# Editing a nanobody against a Williamsia tyrosine phosphatase

The target was a protein-tyrosine-phosphatase from the bacterium Williamsia, a member of an enzyme class that removes phosphate from tyrosine residues in proteins. The binder was a nanobody, a single antibody domain that reaches its target mainly through three loops, CDR1, CDR2 and CDR3. Every structure and every binding effect described here was computed, and none was measured.

Target sequence: MSAPVVPTRILFVCTGNICRSPMAQYFLADRLGAGFSVTSAGTAALTDYPMHVQTERVLRERGIGSVDDFRARYLTADLVAGSDLVIGLSREHRDHATAAAPMSWRRVVTLRELDTYIAGGGALTSTPQIAADRNRDDLDIADPMHQPPVAFDTLAAELDPLIDRLAGWLRG

Starting binder sequence: QVQLQESGGGLVQAGGSLRLSCAASGSTSNLLHDGWYRQAPGKQREFVAISYDEDTKYAGSVKGRFTISRDNAKNTVYLQMNSLEPEDTAVYYCNVYKDKKQYWGQGTQVTVSA

Backbone model:
Amino acid sequence: MSAPVVPTRILFVCTGNICRSPMAQYFLADRLGAGFSVTSAGTAALTDYPMHVQTERVLRERGIGSVDDFRARYLTADLVAGSDLVIGLSREHRDHATAAAPMSWRRVVTLRELDTYIAGGGALTSTPQIAADRNRDDLDIADPMHQPPVAFDTLAAELDPLIDRLAGWLRG
Amino acid sequence: QVQLQESGGGLVQAGGSLRLSCAASGSTSNLLHDGWYRQAPGKQREFVAISYDEDTKYAGSVKGRFTISRDNAKNTVYLQMNSLEPEDTAVYYCNVYKDKKQYWGQGTQVTVSA
């Protein structure tokens, strides 16, 4: 399958699909306009759970509403294959998505390695060529589960600039 | 493996109360999340109450009427259901999450008559 020049179907991946990937999904969707599909899934999802209450709090504090319909779901090969970019919040999420749909591997990245590619002037594409070491520990965004509510504010502060640059890049 | 057994369902008149229990057995150490879900005929399964860490979340339709709680000594999760309405009629399922896997009970029927 040919990769489209401009990615419009964006899939975020984390483990449970209740903390990190829903926050990233809603942050990005809020910044993007019509013409994009931003979704998420989990590698070991709490299927049919709403997003974490602290993720919901963070989103509502930023004026991002309409979050009550979100339901966590398992990552599948079909979800990966149906996406133009698949963005793991960690190396484990990236590797799991690659294993689920190996033919799509060029479209599967971590958020942080994609950010480095964007910061280096990488062209808009569904198949960014990641030149840096893909196994660095600093590619992982920490899981705020089981941490105090402030950990979710820390997560949001970490995601804000990453998602800002991603949204700018996706729009051209 | 975790095995879950729900109990406490039954027939009750509107305005009444029921307490559901979900006993967990098997490898029950470090259970991370507990939840109650329900499925009415012809509808999708929906969450009712979820307990994790220091937080709980309730579906809007049950908030203030239902309370989730846990007795760790008995490895049992409870759902106290007060002020029951006919719209609460459903099969109720418990769910736990451990080691990146969900476990579901077989369900217990709750029927609320007008």

Residues in both chains are numbered sequentially from the first one shown, not by an antibody scheme.

The target's site was mostly loop. Its central stretch ran from Ala44 to His52 and led into a helix that began around Val53. Ile18, Leu46, Tyr49, Pro50, Met51, Val53 and Met145 gave it a greasy character, while Asp48, Glu56 and Glu92 added negative charge around that surface.

In the starting model, the binder's CDR2 lay over Tyr49, Pro50, His52 and Val53, with Lys57 paired to Glu56. CDR3 covered Ala44, Leu46 and Thr47, and CDR1 approached Leu46, Met145 and His146. Binder framework residues Tyr37, Arg45 and Phe47 filled in around target Asp48, Tyr49 and Pro50.

The starting design served as the first baseline. Any candidate that ranked better than the baseline replaced it, and the next edit was made on the new one.

## Tyr97 to Lys

Tyr97 sat in CDR3, where its side chain hydrogen-bonded to the backbone of target Ala44 and its ring rested against Leu46. The edit replaced that ring with a flexible, positively charged chain.

The candidate ranked far worse, a large predicted loss, and the baseline stayed as it was. The model gave Lys97 no trustworthy placement, so its new contacts are unknown. A likely reason is that lysine could not replace an aromatic ring beside greasy Leu46.

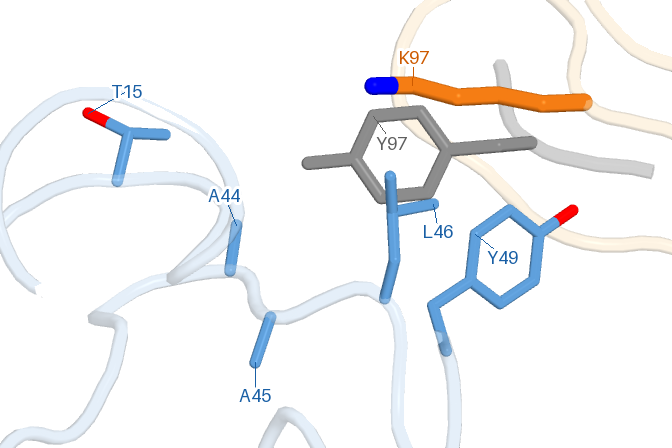
The Tyr97 to Lys edit near target residues Thr15, Ala44, Ala45, Leu46 and Tyr49, with the old side chain in gray, the new one in orange and the target in blue. The close-ups each come from a single predicted structure, whose polar contacts are dashed; a bond that most other predictions lack is treated as absent in the text.

## Lys100 to Val

Also in CDR3, Lys100 lay against target Thr15 and Ala44 and formed a salt bridge with Glu92. Valine is shorter and carries no charge.

This candidate ranked worse than the baseline, which was kept. Val100 was not placed with confidence. Valine gave up both the charge and the reach of lysine, and this edit alone could not show which mattered.

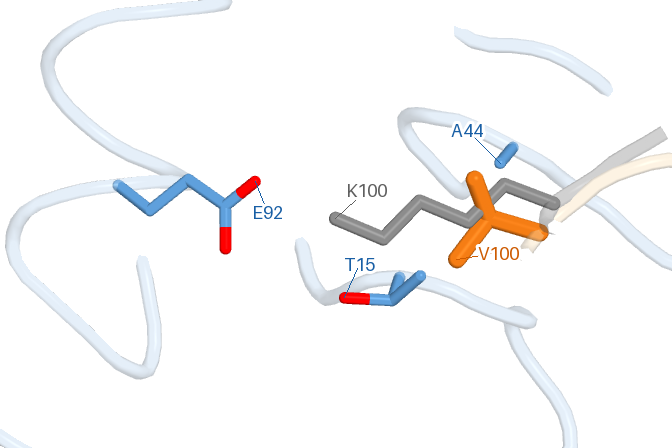
The Lys100 to Val edit near target residues Thr15, Ala44 and Glu92.

## Ile50 to Tyr

Ile50, in CDR2, was in contact with target Tyr49 and Pro50. Tyrosine brought a larger, aromatic side chain with a hydroxyl group.

The predicted effect was flat: the candidate ranked about level with the baseline, which did not change. Tyr50 kept both contacts, and its side chain added a hydrogen bond to the backbone of Val53. Binder Tyr52 also picked up contacts with His146. Against that, binder Leu32 and Asp53 no longer packed against His146, and Gln102 lost a hydrogen bond to Thr47. The gains and losses may simply have offset each other.

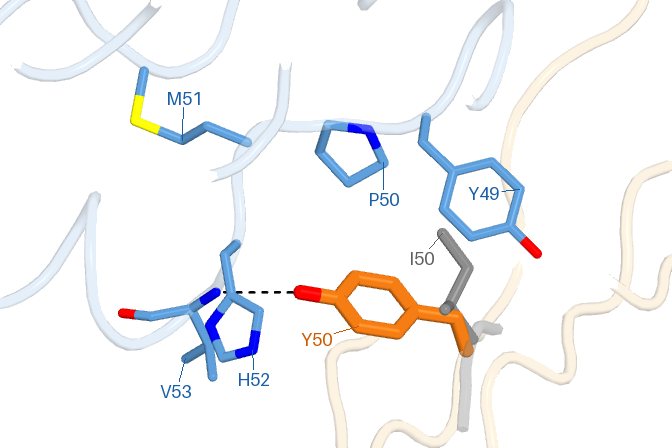
The Ile50 to Tyr edit near target residues Tyr49, Pro50, Met51, His52 and Val53.

## Leu32 to Arg

Leu32 was a CDR1 residue whose one contact was with target His146. The edit exchanged a greasy side chain for a long, positively charged one.

A predicted gain followed: the candidate ranked better and became the new baseline. Arg32 itself held no lasting contact with the target in this model. The one new interaction was at binder Tyr52, whose side chain hydrogen-bonded to the backbone of Pro50. These contacts do not explain the improvement well, so its cause remains open.

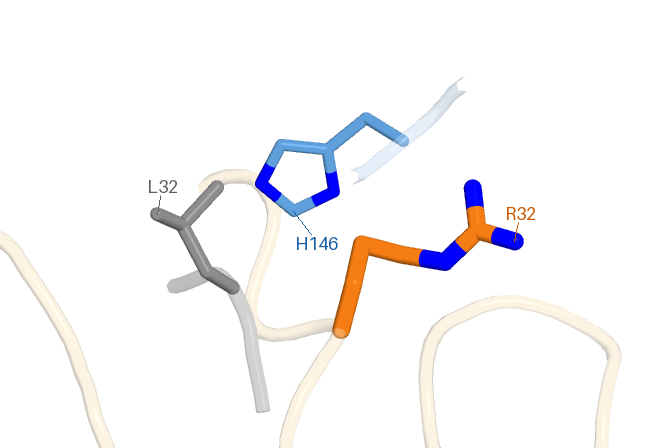
The Leu32 to Arg edit near target residue His146.

## His33 to Val

His33 was the CDR1 neighbor of the new Arg32. In the current baseline it touched target Leu46, Met145 and His146. Valine is smaller and entirely nonpolar.

The candidate ranked better than the baseline and took its place. Val33 rested on Tyr49 instead of the three earlier partners. Nearby, binder Tyr52 gave up its packing on Ile18 and Tyr49, and its hydrogen bond moved from the backbone of Pro50 to that of Val53. The contact list had not grown, so it does not account for the gain. One possibility is that a nonpolar side chain suited these surroundings better than histidine.

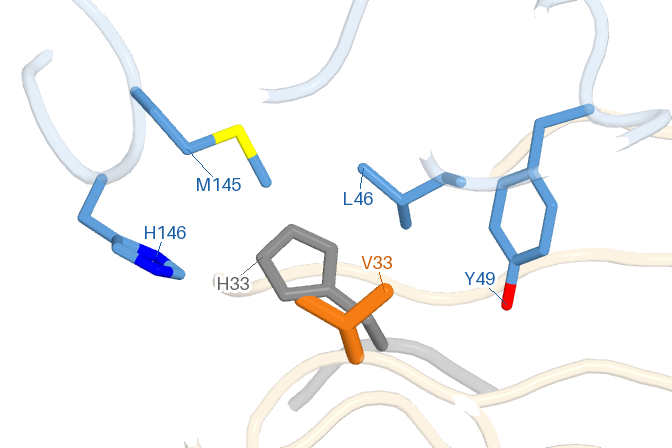
The His33 to Val edit near target residues Leu46, Tyr49, Met145 and His146.

## Tyr52 to Phe

Tyr52, in CDR2, now packed against target His52, Val53 and Met145, and its side chain hydrogen-bonded to the backbone of Val53. Phenylalanine keeps the ring but lacks the hydroxyl, so that hydrogen bond had to go.

Despite the lost bond, the candidate ranked better, and Phe52 was carried forward in the new baseline. The ring lay against Ile18, Tyr49, His52 and Val53, though no longer against Met145. Greasy contact probably counted for more here than the single hydrogen bond.

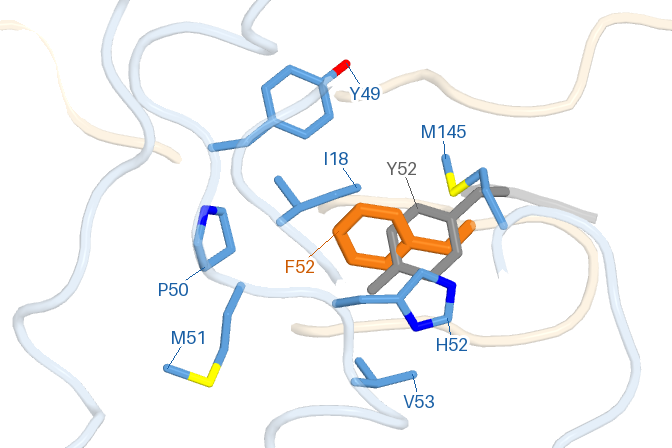
The Tyr52 to Phe edit near target residues Ile18, Tyr49, Pro50, Met51, His52, Val53 and Met145.

## Ser29 to Gly, Val33 to Ile and Phe52 to Trp

Three edits came together. Ser29, in CDR1, had no lasting contact with the target. Val33 touched Tyr49, and Phe52 covered Ile18, Tyr49, His52 and Val53. Glycine removed a side chain, while isoleucine and tryptophan each added greasy bulk.

Together they brought a predicted gain, and the candidate became the baseline. Ile33 reached Met145 and His146 as well as Tyr49. Trp52 kept the contacts of Phe52 and added Pro50, Met51 and Met145, while binder Asp55 gained contact with His52. Gly29 still touched nothing. The broader nonpolar coverage may have helped, but this candidate could not divide the credit among the three edits.

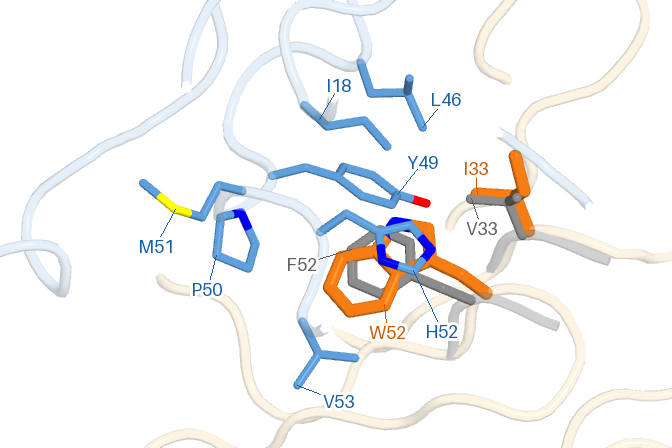
The Phe52 to Trp and Val33 to Ile edits near target residues Ile18, Leu46, Tyr49, Pro50, Met51, His52 and Val53.

## Trp52 to Phe

This edit reversed one of those three changes, leaving Gly29 and Ile33 in place. Trp52 covered target Ile18, Tyr49, Pro50, Met51, His52, Val53 and Met145.

The candidate ranked about the same, and Trp52 stayed in the baseline. Phe52 held on to Ile18, Tyr49, His52 and Val53 but lost the rest, and binder Asp55 lost its contact with His52. The shared greasy contacts were apparently enough, with tryptophan's extra reach adding little that the prediction could register.

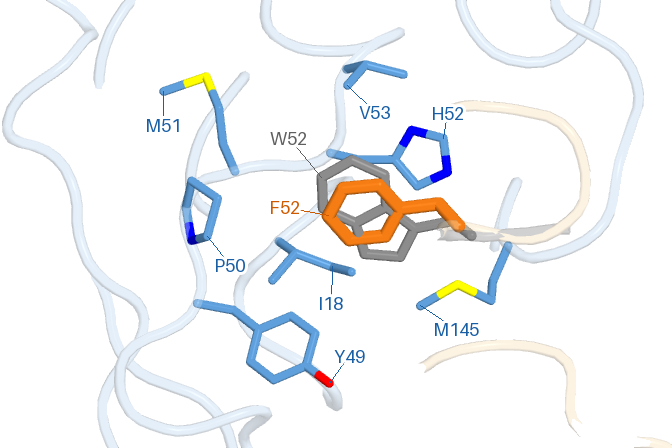
The Trp52 to Phe edit near target residues Ile18, Tyr49, Pro50, Met51, His52, Val53 and Met145.

## Ile33 to Val

Here the CDR1 change was reversed by itself. Ile33 packed against target Tyr49, Met145 and His146, and valine is one carbon shorter.

No clear difference from the baseline appeared, so Ile33 was retained. Val33 kept only Tyr49. Both side chains are nonpolar, which may be what mattered most at this position.

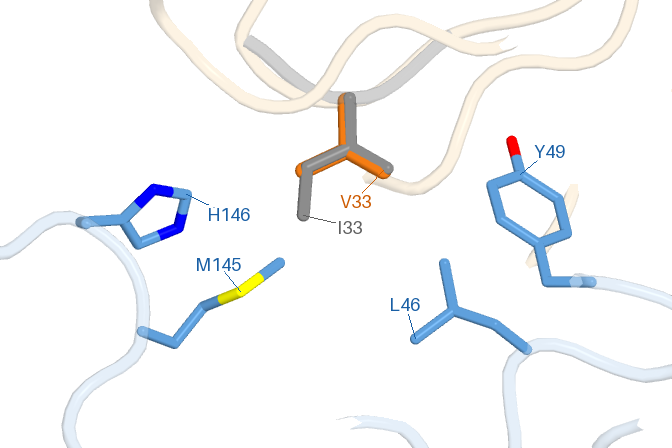
The Ile33 to Val edit near target residues Leu46, Tyr49, Met145 and His146.

## Ile33 to Pro, Ile50 to Met and Asp55 to Pro

This candidate changed three contact residues at once. Ile33 touched target Tyr49, Met145 and His146, and Ile50 touched Tyr49 and Pro50. Asp55, in CDR2, lay against His52, Val53 and Gln54 and hydrogen-bonded to Gln54. Two of the replacements were prolines, which restrict the backbone.

The result ranked far worse, and the baseline was unchanged. None of the three new side chains had a reliable modelled position. The prolines may have disturbed the shapes of their loops, but the edits were not separated, so the blame cannot be assigned.

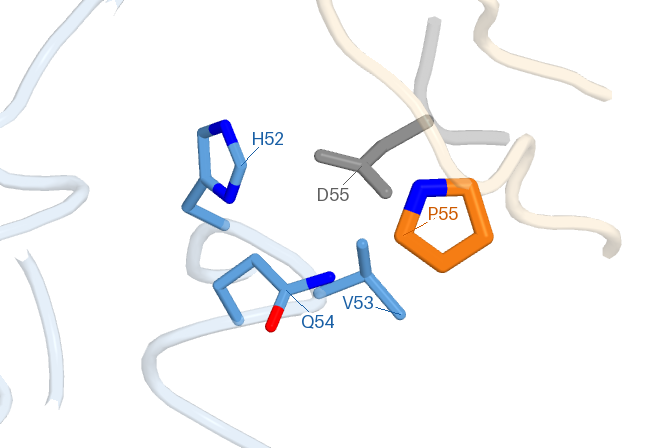
The Asp55 to Pro edit, laid onto the earlier design's pose, near target residues His52, Val53 and Gln54.

## Asp34 to Asn

Asp34, in CDR1, only grazed target Tyr49. Asparagine is nearly the same size but has no charge.

In the ranking, the candidate was about even with the baseline, which stood. Asn34 made the same slight contact with Tyr49. With so little contact at this position, the lost charge seems to have had little to act on.

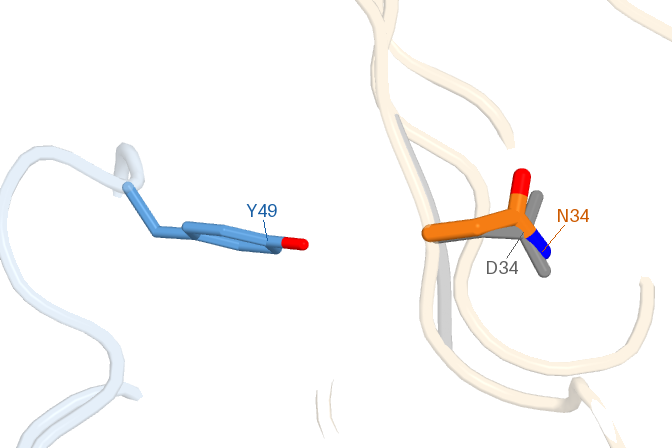
The Asp34 to Asn edit near target residue Tyr49.

## Trp52 to Gln

Position 52 was edited again, this time with a polar side chain. The baseline's Trp52 still spanned target Ile18, Tyr49, Pro50, Met51, His52, Val53 and Met145.

Glutamine brought a predicted loss: the candidate ranked worse, and Trp52 remained. Gln52 touched only His52, and binder Asp55 let go of that same residue. A polar side chain was probably a poor match for such a greasy patch.

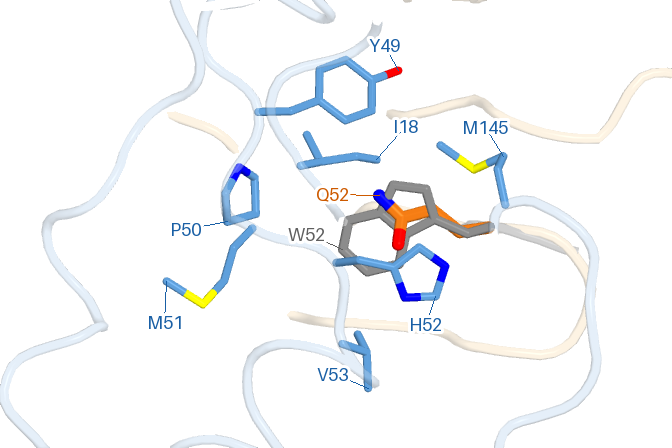
The Trp52 to Gln edit near target residues Ile18, Tyr49, Pro50, Met51, His52, Val53 and Met145.

## Trp52 to Met

Methionine offered a different test at the same position, being greasy and flexible but not aromatic. It replaced the same broad set of tryptophan contacts.

The candidate ranked about the same, so the baseline kept Trp52. Met52 packed against Ile18, Tyr49 and His52. Binder Lys57 gained a salt bridge with target Asp68, while Asp55 lost its contact with His52. An aromatic ring therefore did not appear essential, provided the side chain was nonpolar and fairly large.

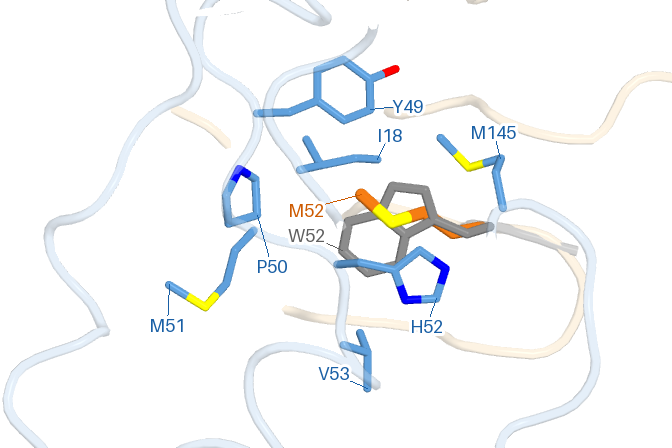
The Trp52 to Met edit near target residues Ile18, Tyr49, Pro50, Met51, His52, Val53 and Met145.

## Lys57 to Phe

Lys57, near the end of CDR2, touched target Pro50 and formed a salt bridge with Glu56. Phenylalanine could offer greasy contact but no charge.

A large predicted loss resulted, with the candidate ranking far worse and the baseline staying put. Phe57 had no dependable placement in the model. Losing the positive charge opposite Glu56 is the likeliest reason.

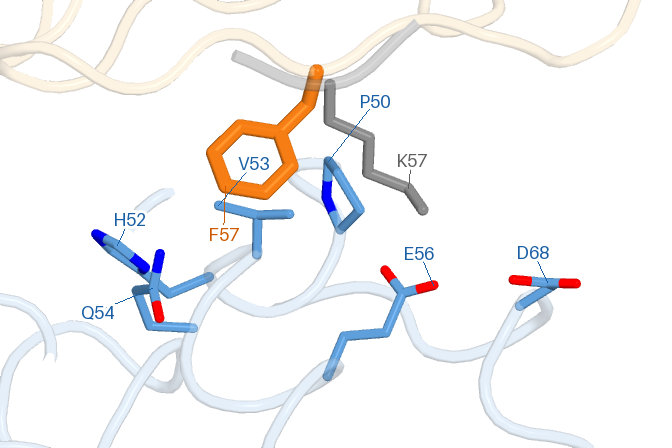
The Lys57 to Phe edit, laid onto the earlier design's pose, near target residues Pro50, His52, Val53, Gln54, Glu56 and Asp68.

## Lys100 to Leu

Lys100 came up for a second edit. In the current baseline it packed against target Ala44 and kept its salt bridge with Glu92. Leucine, like valine, is uncharged, but it is longer.

This candidate ranked about level with the baseline, which kept Lys100. Leu100 stayed against Ala44 but lost the link to Glu92, and binder Arg45 lost its salt bridge with Asp48. Charge at position 100 therefore looked dispensable, and side-chain length may explain why leucine fared better than valine, although the two were tried on different baselines.

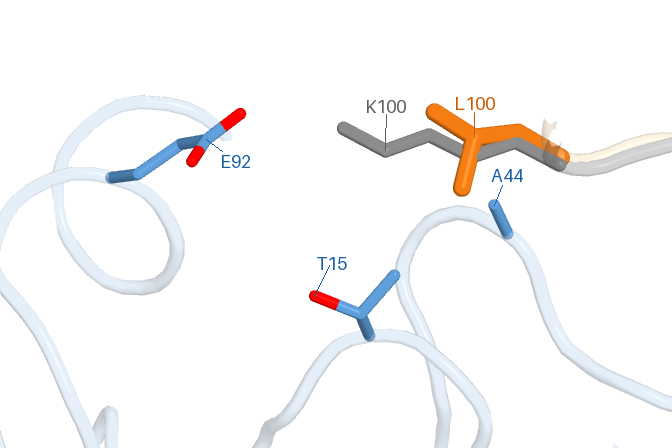
The Lys100 to Leu edit near target residues Thr15, Ala44 and Glu92.

## Asp55 to Tyr

Asp55 packed against target His52, Val53 and Gln54 and hydrogen-bonded to Gln54. Tyrosine is much larger and has no negative charge.

The candidate ranked worse, and the baseline was kept. Tyr55 touched the same three residues but made no hydrogen bond to Gln54. The loss of that bond is a plausible cause, since the packing partners had not changed.

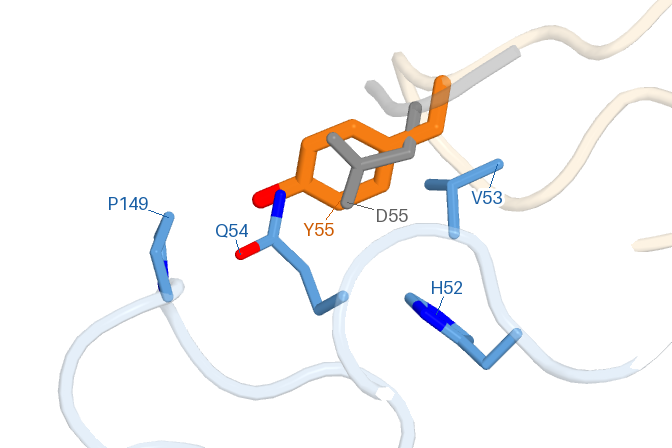
The Asp55 to Tyr edit near target residues His52, Val53, Gln54 and Pro149.

## The final design

The best design overall was the baseline that had stood since the three-part edit. It carried Gly29, Arg32, Ile33 and Trp52, and it ranked far better than the starting design, a large predicted gain.

Final binder sequence: QVQLQESGGGLVQAGGSLRLSCAASGSTGNLRIDGWYRQAPGKQREFVAISWDEDTKYAGSVKGRFTISRDNAKNTVYLQMNSLEPEDTAVYYCNVYKDKKQYWGQGTQVTVSA

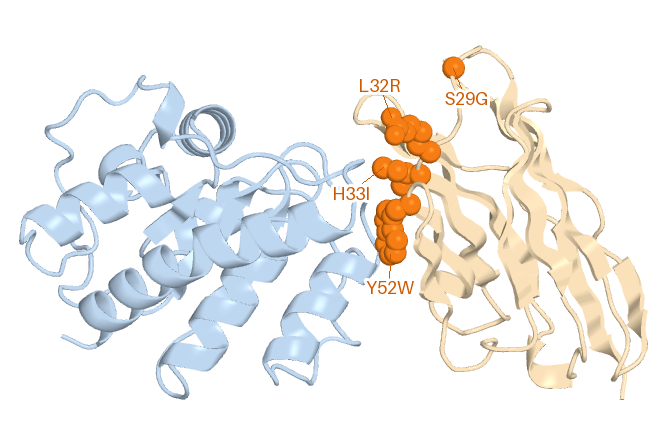
The whole final complex, with the target in pale blue, the binder in pale orange and the side chains that differ from the start shown as orange spheres.

## What this target wants from a binder

The predictions favored a greasy center held in place by polar and charged contacts around it. Position 52 was the clearest case. Phenylalanine, tryptophan and methionine all served there against the surface around Ile18, Tyr49 and His52, while glutamine did not. Position 33 followed a similar pattern: valine improved on histidine, and isoleucine did about as well as valine. Proline there is best avoided, though it was tried only alongside other edits.

Around that center, the predictions favored lysine at position 57, facing Glu56, and aspartate at position 55, near Gln54. In CDR3 they favored tyrosine at position 97, against Ala44 and Leu46, with lysine a poor substitute. Position 100 accepted lysine or leucine but not the shorter valine, so its salt bridge with Glu92 did not seem essential.

Other positions were more tolerant or less well understood. Position 50 accepted isoleucine or tyrosine, and position 34 accepted aspartate or asparagine. Arginine at position 32 helped for reasons the contacts did not reveal, and the effect of glycine at position 29 was never isolated. Binder residues Arg45, Asn95 and Gln102 made polar contacts in the final model, with Asp48, Tyr49 and Thr47 respectively, but they were never edited, so their importance is only an expectation.